The target is an N-acetyltransferase from Actinomycetes: MNVQKNDDRGSYDAVVDGQVVGMIVYHRPRGDHRITLTHTIVDPAYRGRGIAARLVRHALDDIREQHLTVTNYCTFVADYIADHPEYRQLIDHRFPGHATVPDRPPREHPDDDARAVPDRG

The starting antibody Fv, numbered sequentially along each chain: VH: EVQLVQSGAEVKKPGASVKVSCKASGYTFIFYPIHWVRQAPGQGLEWIGGIDIYEDKTKYRQKFQGRVTMTADTSTSTVYMELSSLRSEDTAVYYCARGPPDDFYFIGGLKIAVWGQGTLVTVSS VL: DVQVTQSPSSLSASVGDRVTITCRSSQSLEDIEGNNYLSWYLHKPGKAPQLLIYEASDRASGVPDRFSGSGSGTDFTLTISSLQPEDFATYYCMQYKSTSPTFGQGTKVEIK

Folding the sequences together gives this model.
């Protein structure tokens, strides 16, 4: 498995046999020192191989090397950081994100108006 | 290499239904939602709805709720949009478009850079 | 629904002209983190729409630097610094802060 960063799409891609089988999606406005992670997806056929964990580790290491802070909305990333506290310092102090609060209830109404920030428009 | 190829033009009578296909290639189909946008003659662009293929969830603009159905067939990498109870004002070019891999319900980072070629649907008596 | 309104509805211009199109939203498109959920599209008859600008000011891949976007909150501008022959088209802004995206009514840019 190889991890590639795609800045045009805003993702870190896990590639197996020339196919993207997983990704972490991000947003980074031009000139910002803060990167927003929105979610992690893995092809169901490739689950159980540790792809998501390797993706998150690669992404967080790359983000640390770039001296960026993270706003996190991805529950998998939040769980990963909980188990690997060396990454906790990457979380942006002003805008940590909603997935860094593990007791947050699931969304029940997908039509909520909090488009830019899940559940908190 | 990334492509969305739509089915051909349709001519329908009022009250009928139309089902437009959108075949995707060159990327991991389930990772990207598909949106549908139309343009009636002399009008602007109008978002109809979208489908999150990974979660198998749909969202429709309220004015189409009850008349539109979007589905996906992962075995053929094809999305379908079916519009029923057609009226003359439904005459339009219908586009499928690939949304970003973000959370579908937030439509976050809605950078729609990949579009189908369009399908003309004409509704006339 | 959040509404967006463009100005002007149409304009005539010559190759080399600077063109400015505005988009005003009925609600702020800015979130608490400072992101602005507005895109600009180009649309020619018989062709699919083409993304120009997203997040108010970021150019999409392959879009020439003569296109620029600016603004925040409720007021946004698309600027074409030197109009080229291929730029005669209809331009749309689109808000995507709400869960139901809406396009502006369009601005037709015609050759003079």

All structures and binding effects here are model predictions, and experiments might show something different.

The first candidate, light-chain I32E+E33D+A56G, was predicted to bind less tightly than the starting design, which remained the reference. In CDR-L1, Glu33 had formed a salt bridge with target Arg34, hydrogen-bonded to Tyr73 and rested against Phe95. Aspartate kept the latter two contacts but replaced the salt bridge with a backbone hydrogen bond. Light-chain Glu32 gained a hydrogen bond to target His98, and position 56 stayed out of contact. The shorter reach of aspartate was a plausible cause, though not an isolated one.

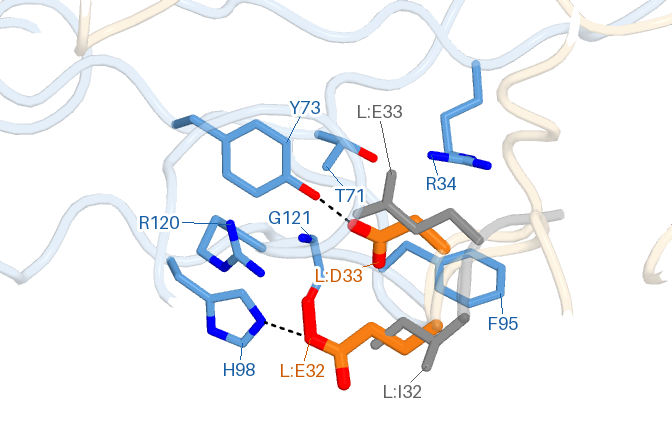
Light-chain E33D and I32E near target Arg34, Tyr73, Phe95 and His98, with old side chains gray, new ones orange and target residues blue. Only one of the repeated predictions is pictured each time, with dashes for its possible hydrogen bonds; the text goes by what most predictions agree on, which may be fewer bonds.

Against the reference, light-chain Y96F+K97Y was predicted to give a better binder, and it became the new reference. Neither CDR-L3 position had held a stable contact, and afterwards Tyr97 only grazed target Arg107. The pose moved, however, bringing heavy-chain Ile107 against target His27. The benefit may therefore have been indirect, and could not be assigned to either substitution.

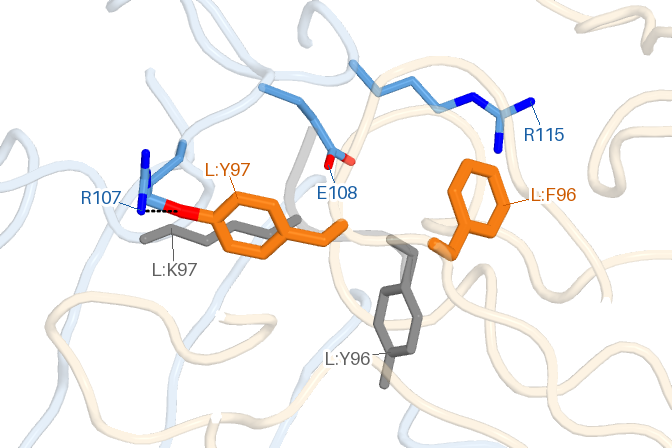
Light-chain K97Y and Y96F with target Arg107, Glu108 and Arg115.

With heavy-chain Y32N and light-chain S57I+S61T, the antibody was expected to bind far worse. Heavy-chain Tyr32, in CDR-H1, had lain against target Arg9 and Met23 and hydrogen-bonded to the arginine, all of which asparagine lost. In CDR-L2, Ile57 brushed target Arg30 and Thr61 turned a faint contact with target Asp8 into a hydrogen bond. Removing the aromatic ring seemed the likeliest source of damage, and the reference stood.

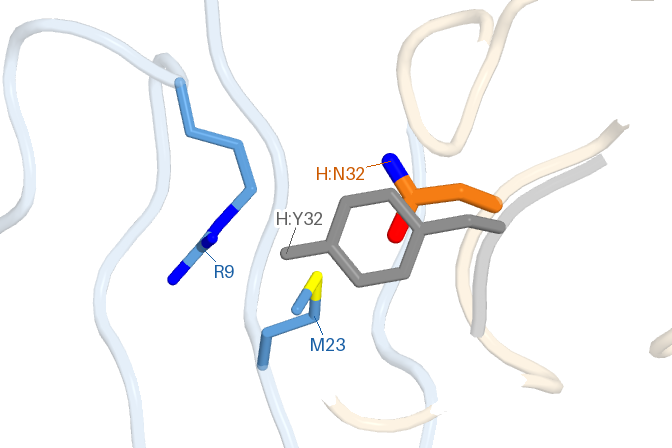
Heavy-chain Y32N with target Arg9 and Met23.

Taken alone, light-chain I32D was predicted to bind much less tightly than the reference. Both isoleucine and aspartate made only glancing contact with target Phe95, although the pose shifted. An added charge beside light-chain Glu33 may have been unwelcome, but the contacts did not explain so large a loss.

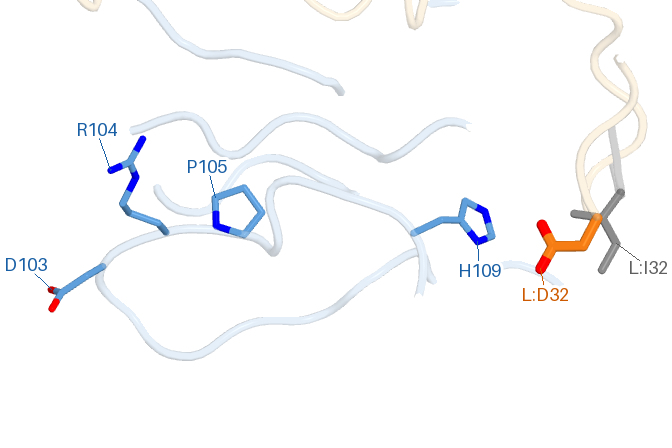
Light-chain I32D with target Asp103, Arg104, Pro105 and His109.

Against the same reference, light-chain I32L left a much poorer binder in the model. Leucine skimmed target Phe95 just as isoleucine had, while the pose moved and heavy-chain Ile107 left target His27. Since leucine preserves size and hydrophobicity, charge could not account for both results at position 32. Isoleucine's beta-branched shape may instead have helped to set the loop.

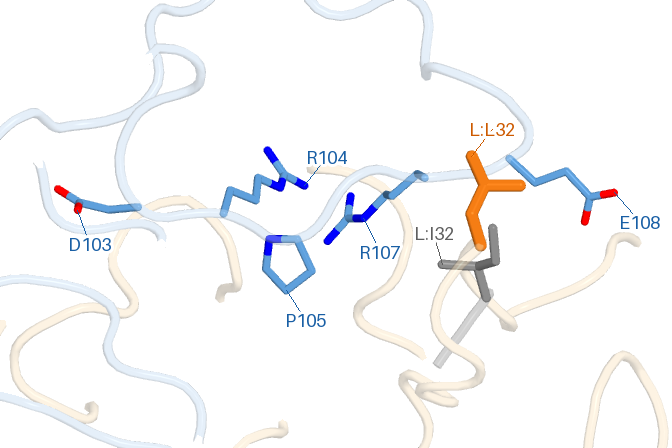
Light-chain I32L with target Asp103, Arg104, Pro105, Arg107 and Glu108.

With heavy-chain E55R and light-chain Y97F, the antibody was expected to bind about equally well, so neither was kept. In CDR-H2, Glu55 had scarcely reached target Arg115, whereas arginine hydrogen-bonded to target His39 and formed a salt bridge with Asp113. Light-chain position 97 exchanged its slight contact with target Arg107 for packing against Arg120, and heavy-chain Asp103 gained a backbone hydrogen bond with target His39. These additions brought no clear predicted advantage.

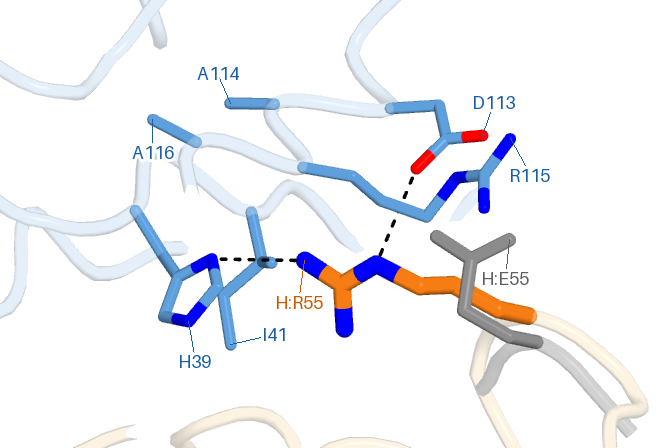
Heavy-chain E55R with target His39, Asp113 and Arg115.

The candidate combining heavy-chain Y105F with light-chain E33M+S57Q was computed to bind less tightly than the reference. Light-chain Met33 still lay against target Arg34 and Phe95, but had neither the salt bridge nor the hydrogen bond to Tyr73, and light-chain position 57 remained unengaged. Heavy-chain position 105 went from grazing target Arg115 to resting on Ala114. Heavy-chain Tyr54 also met target Arg120, and light-chain Tyr37 met target Arg107. As with E33D, the decline accompanied loss of the salt bridge, suggesting that it mattered, although other substitutions were present both times.

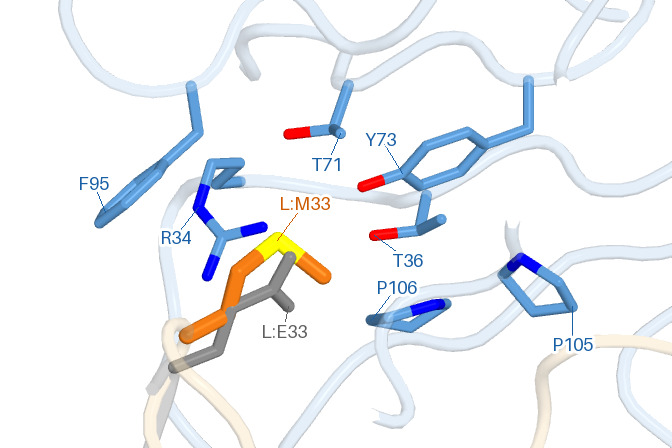
Light-chain E33M with target Arg34, Tyr73 and Phe95.

Against the reference, heavy-chain F31W was predicted to make a far poorer binder. Phe31, in CDR-H1, had nestled between target Val20 to Met23 and Ile41 to Asp43, a largely hydrophobic surface built mostly from strands. The tryptophan variant could not be placed reliably, so its contacts were unknown. The larger indole may simply not have fitted a site that suited a phenyl ring.

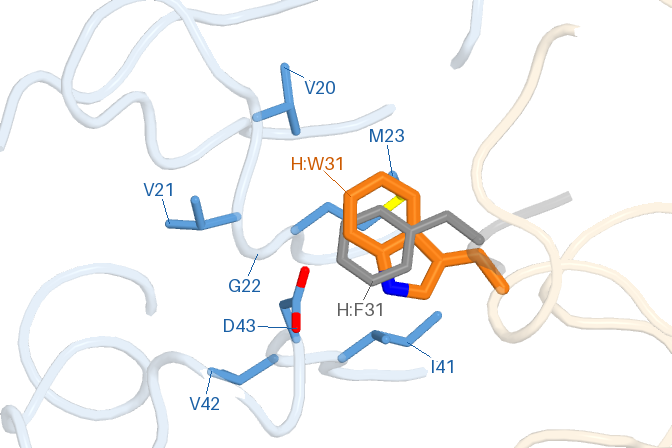
Heavy-chain F31W with target Val20 to Met23 and Ile41 to Asp43.

With heavy-chain D52W and light-chain N35F, predicted binding was about the same, and the reference stayed. Heavy-chain position 52 made no lasting contact in either form. In CDR-L1, Phe35 settled against target His27, where asparagine had only brushed His27 and Pro29, and light-chain Glu55 gained a backbone hydrogen bond with target Arg30. Meanwhile heavy-chain Asp102 and Ile107 came away from target Val25 and His27, respectively, so gains and losses may have cancelled.

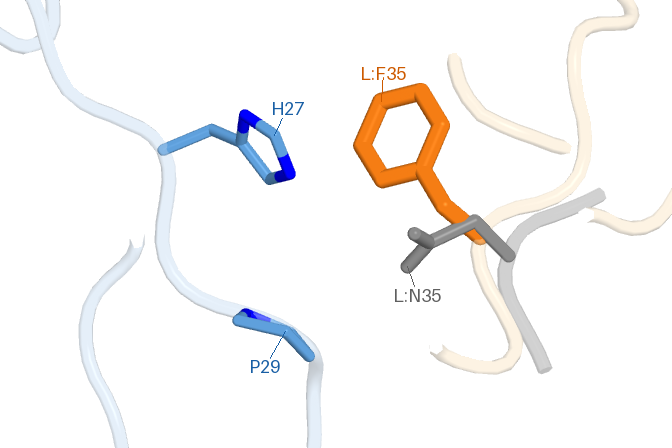
Light-chain N35F with target His27 and Pro29.

Taken together, heavy-chain Y54L+D102F and light-chain E30Q were predicted to weaken binding relative to the reference. In CDR-H2, Leu54 retained contact with target Ile41 and added Pro44, but lost tyrosine's hydrogen bonds to target Arg47 and the Val42 backbone. In CDR-H3, position 102 moved from target Val25 to His39, Ile41 and Arg115. Light-chain position 30 stayed unengaged, while light-chain Tyr37 reached target Arg107. The extra packing may not have repaid the missing hydrogen bonds.

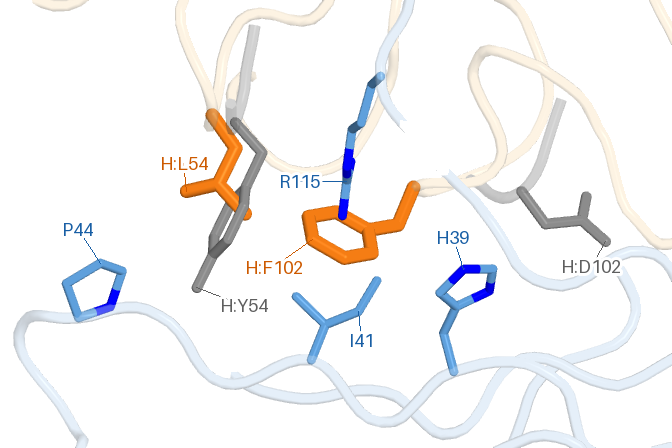
Heavy-chain D102F and Y54L with target His39, Ile41, Pro44 and Arg115, the old binder superimposed on the new pose.

Against the reference, heavy-chain Y32F was predicted to give a better binder, and it was carried forward. Phenylalanine gave up the hydrogen bond to target Arg9 but kept the packing against Arg9 and Met23. Read alongside the candidate containing Y32N, this suggested that the ring was the useful part. A hydroxyl must shed water to enter an interface, and its hydrogen bond may not have covered that cost.

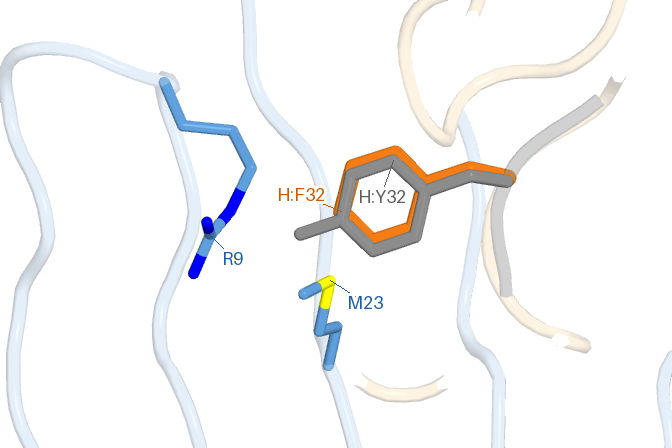
Heavy-chain Y32F with target Arg9 and Met23.

With heavy-chain D102G+F106T and light-chain S98N, the antibody was expected to bind better, and this candidate became the reference. All three positions actually lost contacts. Heavy-chain Asp102 had been lying against target Val25 and Thr38, whereas glycine only skimmed His39 and Ile41. Heavy-chain Thr106 gave up phenylalanine's packing with target Thr38 and Tyr73, and light-chain Asn98 lost a marginal contact with target Glu108. In the shifted pose, however, heavy-chain Asp103 hydrogen-bonded to target His39 and heavy-chain Ile107 reached target Thr38. Smaller side chains may have let CDR-H3 seat better, though no single substitution could be credited.

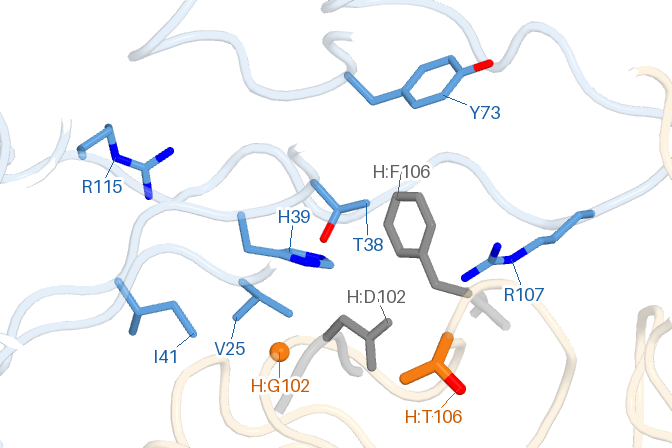
Heavy-chain F106T and D102G with target Val25, Thr38, His39, Ile41 and Tyr73.

The heavy-chain Y54S+D103K+Y105T variant was modelled as binding less tightly than the reference. Ser54 lost both the packing against target Ile41 and the hydrogen bond to the Val42 backbone. Lys103 touched target His39 without aspartate's hydrogen bond, and position 105 was unengaged before and after. Either loss could have contributed, and replacing heavy-chain Tyr54 had again coincided with a decline.

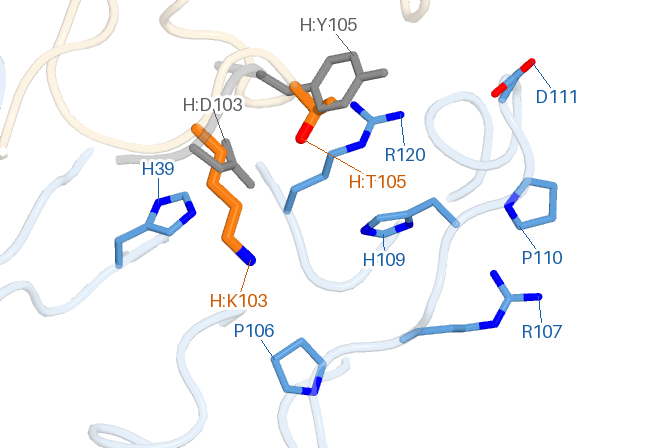
Heavy-chain Y105T and D103K with target His39, Pro106, Arg107 and Asp111.

Against the reference, light-chain Y97I was predicted to leave binding essentially unchanged, and it was not kept. In this background neither side chain at the CDR-L3 position held a stable contact with the target, consistent with its tolerance of the exchange.

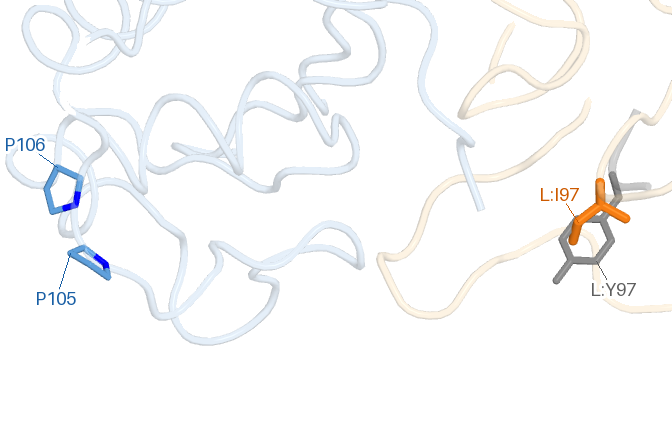
Light-chain Y97I with target Pro105 and Pro106.

The best design overall carried heavy-chain Y32F+D102G+F106T and light-chain Y96F+K97Y+S98N. It was predicted to bind far better than the start, with a confidently modelled interface.

Its sequence: VH: EVQLVQSGAEVKKPGASVKVSCKASGYTFIFFPIHWVRQAPGQGLEWIGGIDIYEDKTKYRQKFQGRVTMTADTSTSTVYMELSSLRSEDTAVYYCARGPPGDFYTIGGLKIAVWGQGTLVTVSS VL: DVQVTQSPSSLSASVGDRVTITCRSSQSLEDIEGNNYLSWYLHKPGKAPQLLIYEASDRASGVPDRFSGSGSGTDFTLTISSLQPEDFATYYCMQFYNTSPTFGQGTKVEIK

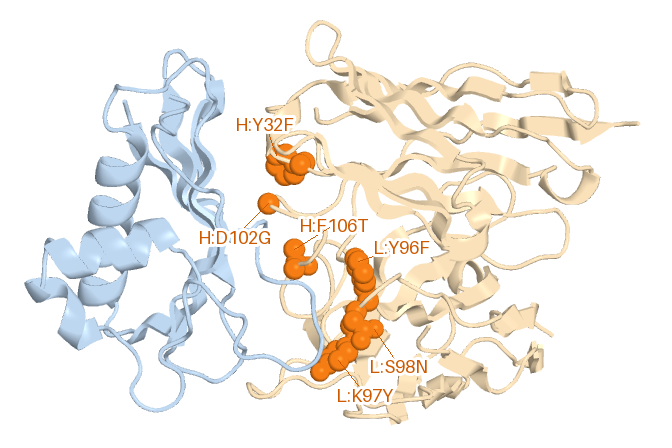
The whole final complex, with the target pale blue, the binder pale orange and side chains that differ from the start as orange spheres.

For this target, the predictions favored an aromatic core in the heavy chain: Phe31 on the hydrophobic surface around target Val21, Met23 and Ile41, Phe32 against target Arg9 and Met23, and Tyr54 supplying both a ring for target Ile41 and a hydrogen bond to the Val42 backbone. In CDR-H3 they favored small residues at 102 and 106, as part of a combined substitution. That arrangement had nonpolar Pro101 on target Arg9, Met23 and Val25, heavy-chain Ile107 on target His27, Thr36 and Thr38, and heavy-chain Asp103 hydrogen-bonded to target His39. In the light chain they favored isoleucine at 32, a glutamate at 33 long enough to pair with target Arg34, and the Phe96 and Tyr97 pair, though position 97 tolerated other hydrophobic residues.

They disfavored tryptophan at heavy-chain 31 and aspartate or even leucine at light-chain 32. With less certainty, they also disfavored removing the rings at heavy-chain 32 and 54 or the salt bridge at light-chain 33. Extra contacts with the target's C-terminal region were not in themselves a sign of better predicted binding.